User: The target is a bacterial DUF2249 domain-containing protein: MMTETVLDLRATPPQERHPTVFGTFDHLKAGESFTLVNDHDPMPLHLQFDMNRTGTFEWLTLEKGPEVWRVRVSKVEGSGNCCGGCGG

The starting design is a 92-residue minibinder: SDQEKLRVILEIVRILIEEGKRGAIRRLREILREPYSENVHKVARAIIQTIEENDSVREVLEELRFLVEEVFDPNNPLAQEILRVIDEALAQ

Predicted starting complex, target first:
Amino acid sequence: MMTETVLDLRATPPQERHPTVFGTFDHLKAGESFTLVNDHDPMPLHLQFDMNRTGTFEWLTLEKGPEVWRVRVSKVEGSGNCCGGCGG
Amino acid sequence: SDQEKLRVILEIVRILIEEGKRGAIRRLREILREPYSENVHKVARAIIQTIEENDSVREVLEELRFLVEEVFDPNNPLAQEILRVIDEALAQ
């Protein structure tokens, strides 16, 4: 029984972070979550979620640096899928 | 659009370098009062928070570098210009 997925972005090139994070989020079922681990404030990702997945997620900071940031990202109940899945 | 967001970021980066955090906050507050798109306002609010959470202009520029690099197409000329301006400032 896996209770939580952890994405450690510290080893991920910047250009690959978006596809990895959003790919993981889009496959979550409602109510599921994962934890991001990053070497800087993941504000860029938070902004992308706010712009591109508005109202579908919760963002909970578990640890603020200075060396390690941890954030739990959850898919909220009843939000539906990403844009590509909305009609279905 | 990405162009509008990047123009705002470039303007703020230049003000941070020339005038510091207070000048940048003043300009960002003006931007929030203008009829920009909601996503431009979200960018502006994110930058305000970044400025308030960091003690120095260098730290703010480092965070904005992450923002541009991670959110925008690296082939976009405005994104490249912003990264160049930040990198020159950090090399001082």

Where does it sit?

Expert: The site includes target H18, M43, P44, L47, Q48, D50 and M51 in helices, and target H40, D41, T54 and K64 in loops. The binder faces it mainly with helices 3 and 4. All structures and binding changes here are computed predictions, not measurements.

User: Is the binder swap F66H better, worse or the same for binding?

Expert: About the same in the prediction, so the starting design remains the current lead. On helix 4, histidine rests against target H40 as phenylalanine does, suggesting either ring serves.

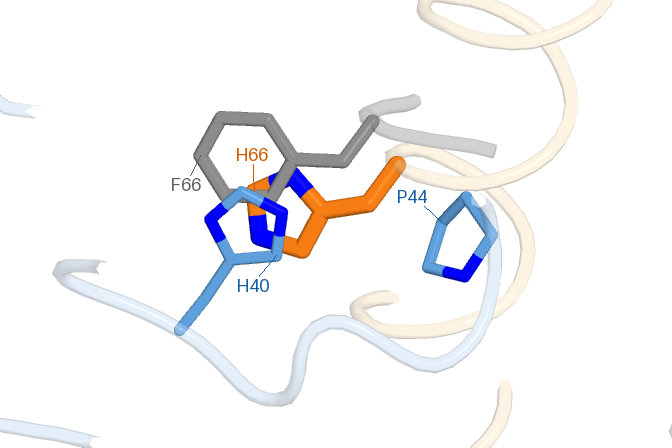
F66H near target H40 and P44, with the old side chain gray, the new one orange and target residues blue. These views use one predicted model apiece and draw its polar contacts as dashes; only those that persist from model to model count as bonds in the text.

User: Can I order T50I, L67M, E70I and V71L together without losing binding?

Expert: No, predicted binding drops sharply, and the variant cannot be placed reliably. In the lead, T50 grazes target M43, while L67, E70 and V71 meet target P44. Isoleucine cannot reproduce E70's salt bridge to target R17 or hydrogen bond to target H40, though any of these swaps could contribute.

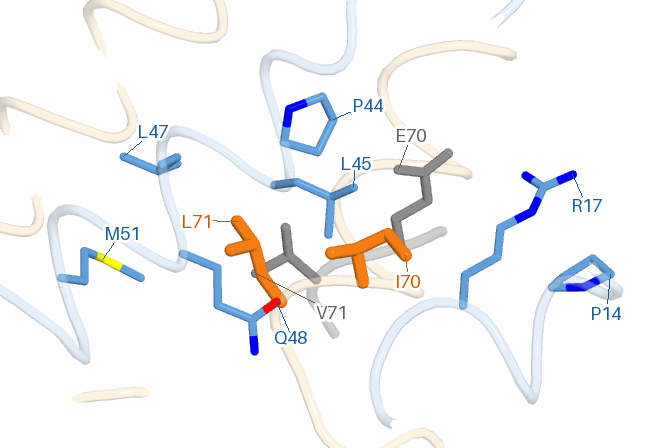
E70I and V71L near target R17, P44 and Q48.

User: Does E63Q improve complementarity at the interface?

Expert: Yes, modelled binding improves, and this becomes the current lead. On helix 4, E63 only brushes target H40, D41 and M43, whereas glutamine hydrogen-bonds to the backbone of target D41. Binder E70 also gains contact with target H18. Removing a negative charge beside an aspartate plausibly helps.

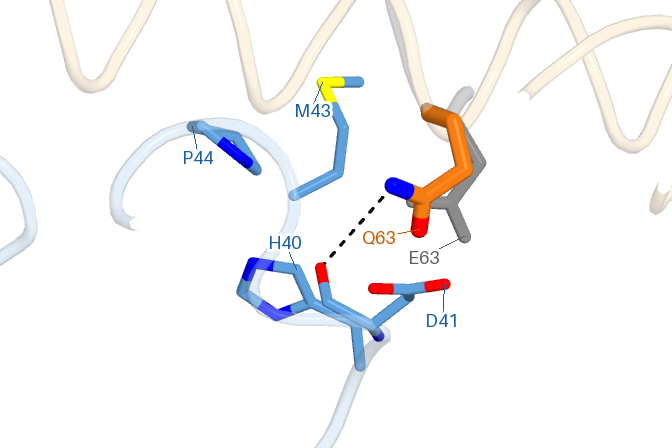
E63Q near target H40, D41 and M43.

User: Which way does binding move with P74G?

Expert: No real change is predicted, so the lead stands. This loop proline touches target Q15, and glycine gives that up. Binder K5, E69 and E70 also lose contact with target M51, P14 and H18, respectively, apparently at little cost.

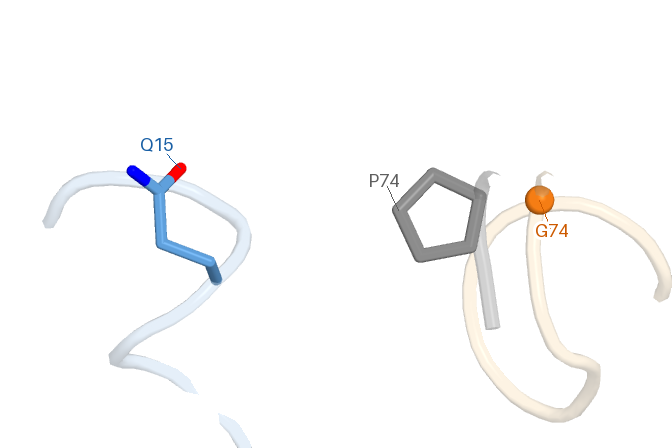
P74G near target Q15.

User: Do A46K, L67F, F72W and P74D together favor binding or disfavor it?

Expert: They strongly disfavor it in the model, leaving no trustworthy arrangement. In the lead, A46 meets target L47, L67 meets target M43 and P44, P74 meets target Q15, and F72 has no stable partner. Added charge and bulk may disrupt the hydrophobic patch, but no swap is isolated.

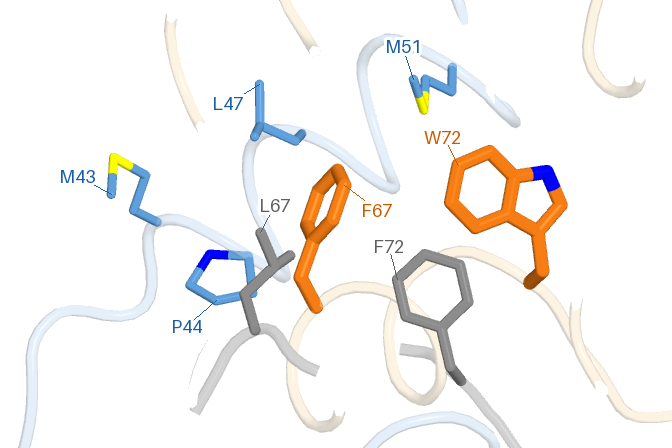
L67F and F72W near target M43, P44, L47 and M51.

User: Is N54Y deleterious to binding?

Expert: No, it is predicted to be neutral and is not kept. This previously unengaged loop position gains a hydrogen bond to target D41, and binder E53 forms a salt bridge with target K64. Meanwhile, Q63 loses its bond to target D41 and E69 leaves target P14, so gains and losses may cancel.

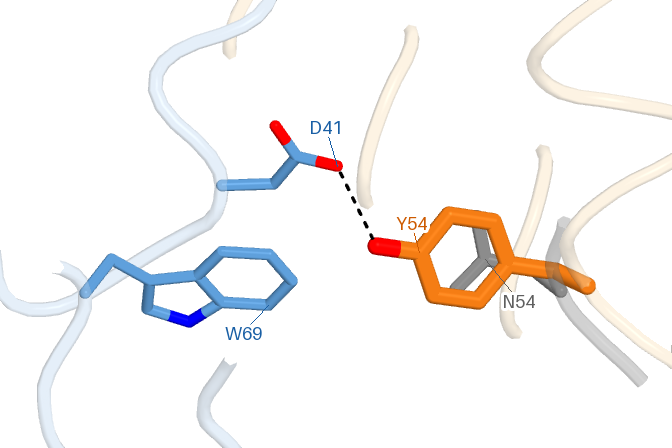
N54Y near target D41 and W69.

User: How does the variant with E4A, E19K, Q49K and F66Y compare with the current lead?

Expert: Its predicted binding is better, and all four swaps carry forward. Y66 keeps a ring against target H40. Positions 4 and 19 in helix 1 and 49 in helix 3 make no lasting target contact before or after. The added hydroxyl or the shift toward positive charge might help, but the contacts don't explain the gain.

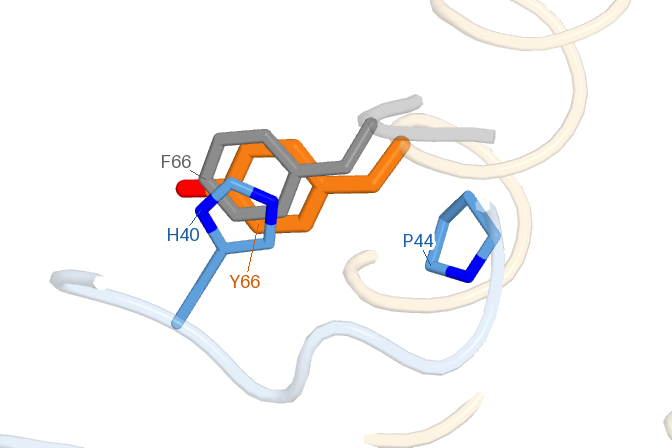
F66Y near target H40 and P44.

User: Can I order T50I without worrying about binding?

Expert: No, binding is expected to fall steeply. On helix 3, threonine only skims target M43. Isoleucine presses against it, as does binder K49, while L67 loses that contact and K5 loses target M51. The larger side chain may crowd out better packing.

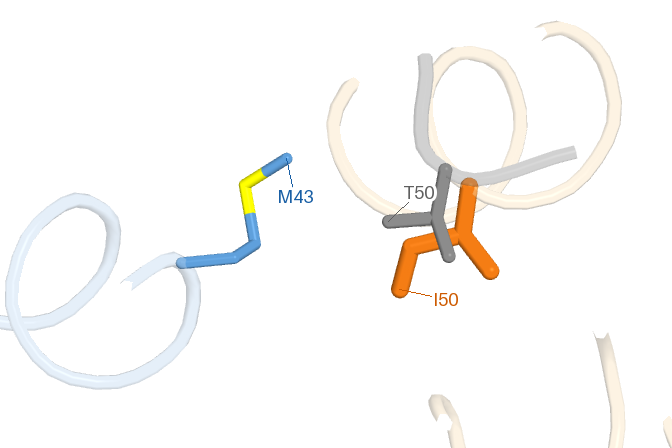
T50I near target M43.

User: Do K42L, V43P, A46L and L67F together improve the fit?

Expert: No, computed binding worsens greatly, and the binder shifts. L42 still touches target M51 but lacks lysine's hydrogen bonds to target D50 and T54. L46 stays on target L47, P43 leaves it, and F67 loses target M43. Proline may also distort helix 3, though the causes can't be separated.

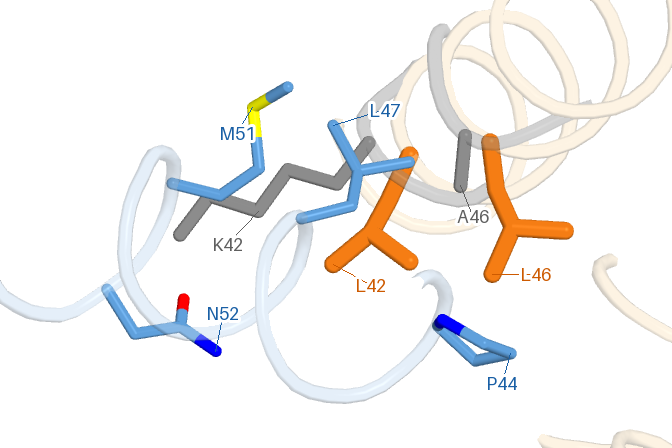
K42L and A46L near target L47 and M51, with the old binder laid onto the new pose.

User: What direction does binding take with Y66S?

Expert: Sharply downward in the prediction. Tyrosine lies against target H40, while serine loses that contact and only grazes target P44. Since phenylalanine and histidine also serve here, a ring that reaches target H40 appears important.

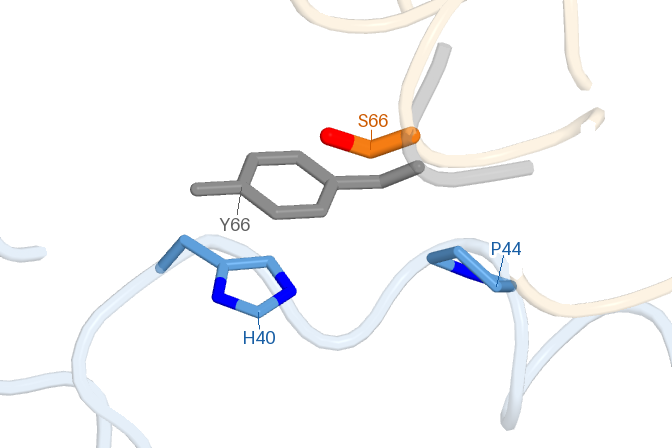
Y66S near target H40 and P44.

User: Does combining G23A, A46F, Y66R and V85I favor binding?

Expert: It heavily disfavors modelled binding. Positions 23 and 85, in helices 2 and 5, have no stable target contact, and R66 still meets target H40. F46 reaches target M43 as well as L47, while K5 loses target M51. Bulk at 46 or the missing ring at 66 could be responsible.

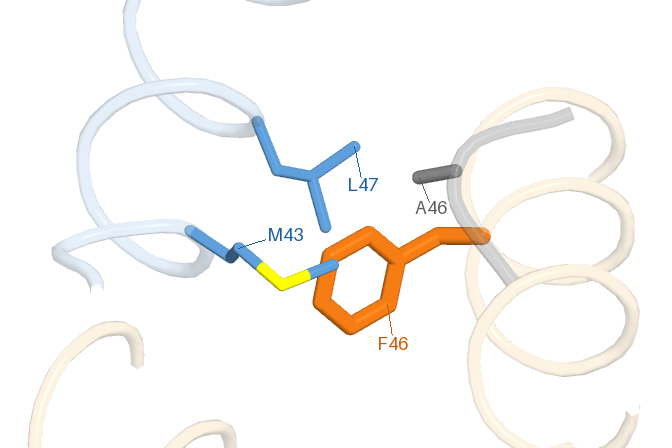
A46F near target M43 and L47.

User: Is the variant with N39M, V43Y, A46V and Q63H deleterious?

Expert: Yes, severely so for predicted binding. M39 and Y43 keep their respective partners, target M51 and L47, but V46 moves from target L47 to M43. Position 63, which rests on target M43 in the current lead, switches to target D41. Binder K42 loses its hold on target D50, hinting that the larger side chains unsettle helix 3.

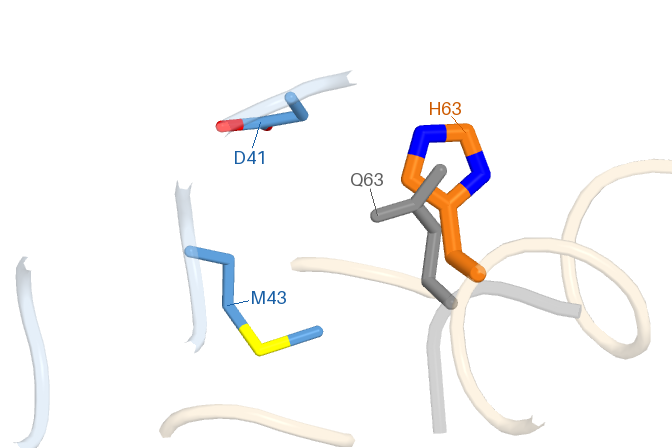
Q63H near target D41 and M43.

User: Is K42F with Q63A, L67Y and V71R better, worse or the same?

Expert: Far worse by prediction, with no dependable placement on the target. The swaps remove K42's hydrogen-bonding group, shorten Q63, enlarge L67 and put a charge where V71 meets target P44 and Q48. Which matters most is unclear.

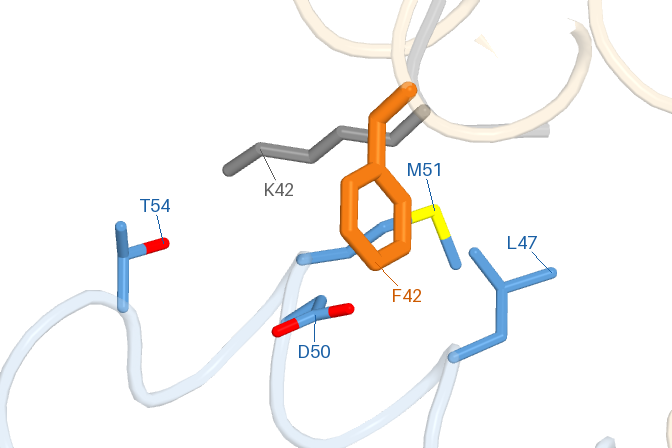
K42F near target D50, M51 and T54, with the variant laid onto the earlier design's pose.

User: Could I order A46F alone and keep binding?

Expert: No, expect a large drop. Alanine touches target L47; phenylalanine adds target M43, while K5 again loses target M51. This swap is damaging even without Y66R, probably because the ring needs more room than this spot offers.

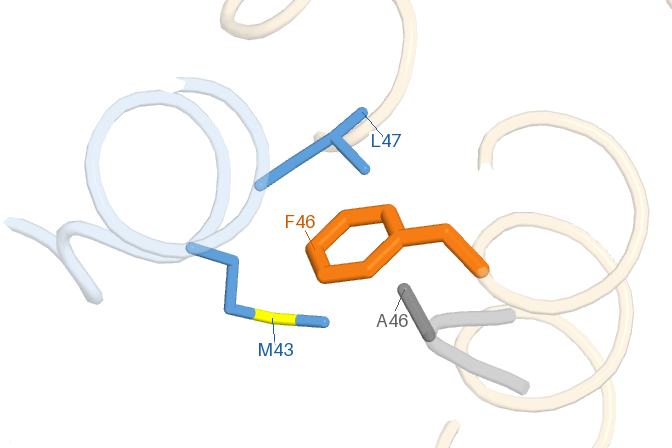
A46F alone, near target M43 and L47.

User: Does L67F alone improve complementarity?

Expert: No, predicted binding is much weaker. Leucine on helix 4 sits against target M43 and P44, whereas phenylalanine meets target P44 and L47. K42 loses its hydrogen bond to target T54, and K5 leaves target M51. Both side chains are hydrophobic, so shape is the likely problem.

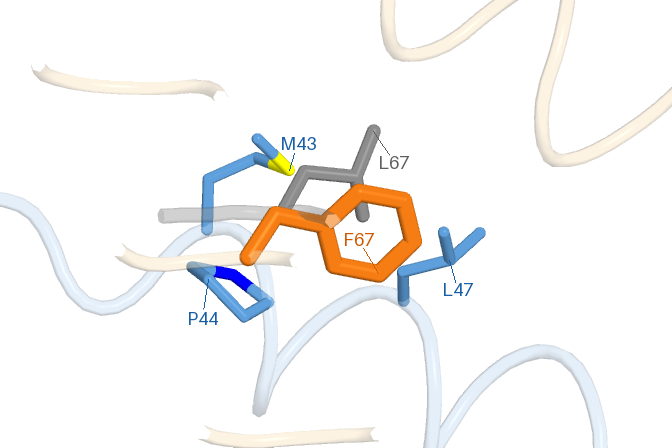
L67F near target M43, P44 and L47.

User: Does E53Q move binding up or down?

Expert: Neither appreciably, in the model, so it is not kept. E53 on helix 3 lies near the like-charged target D41, and glutamine only brushes that residue. Any repulsion here seems to cost little.

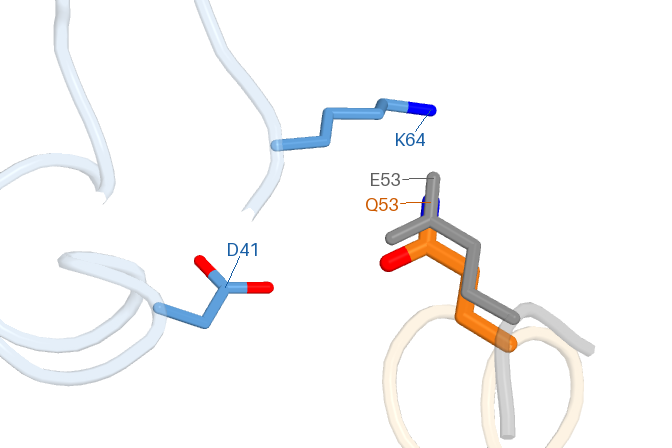
E53Q near target D41 and K64.

User: Does K5L favor binding or disfavor it?

Expert: Neither, the prediction suggests, and the lead stands. Lysine on helix 1 leans on target M51, which leucine hardly reaches, and A46 trades target L47 for M43. Losing K5's contact is therefore unlikely to explain the earlier drops by itself.

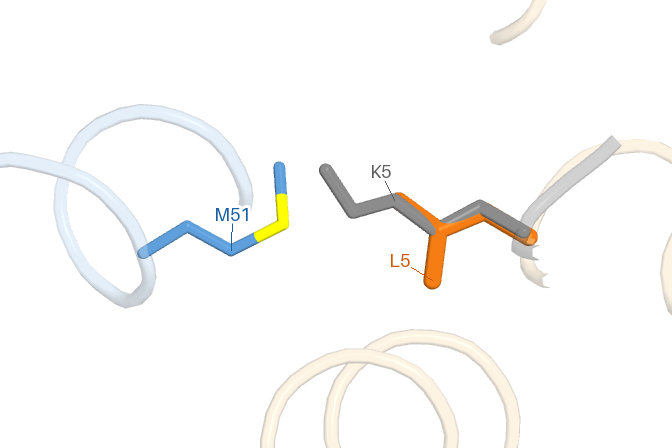
K5L near target M51.

User: Which design comes out best overall?

Expert: The one carrying E4A, E19K, Q49K, E63Q and F66Y, which has a confidently modelled interface and far better predicted binding than the start: SDQAKLRVILEIVRILIEKGKRGAIRRLREILREPYSENVHKVARAIIKTIEENDSVREVLEQLRYLVEEVFDPNNPLAQEILRVIDEALAQ

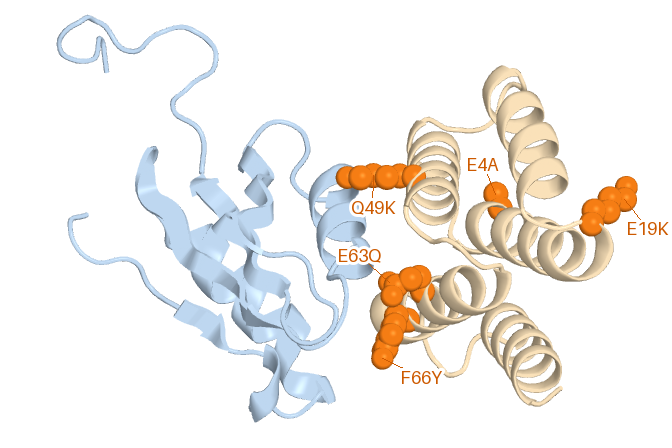
The final complex, with the target pale blue, the binder pale orange and the changed side chains as orange spheres.

User: What does this target want from a binder?

Expert: The predictions favor modestly sized side chains against the hydrophobic patch of target M43, P44 and L47. Single swaps support keeping alanine at binder position 46, threonine at 50 and leucine at 67. V43 and V71 complete that surface, though they change only in combinations.

Around the patch, the predictions favor a ring at 66 against target H40, and neutral glutamine over glutamate at 63 near target D41 and M43. Polar contacts flank it: K42 hydrogen-bonds to target T54 and the D50 backbone, and E70 to target H18 and H40. Both look worth keeping, although neither is swapped alone. Positions 5, 53, 54 and 74 tolerate the swaps tried.

Avoid phenylalanine at 46 or 67, isoleucine at 50 and a short side chain at 66. Added hydrophobic bulk on this patch can create new contacts yet sharply weaken predicted binding.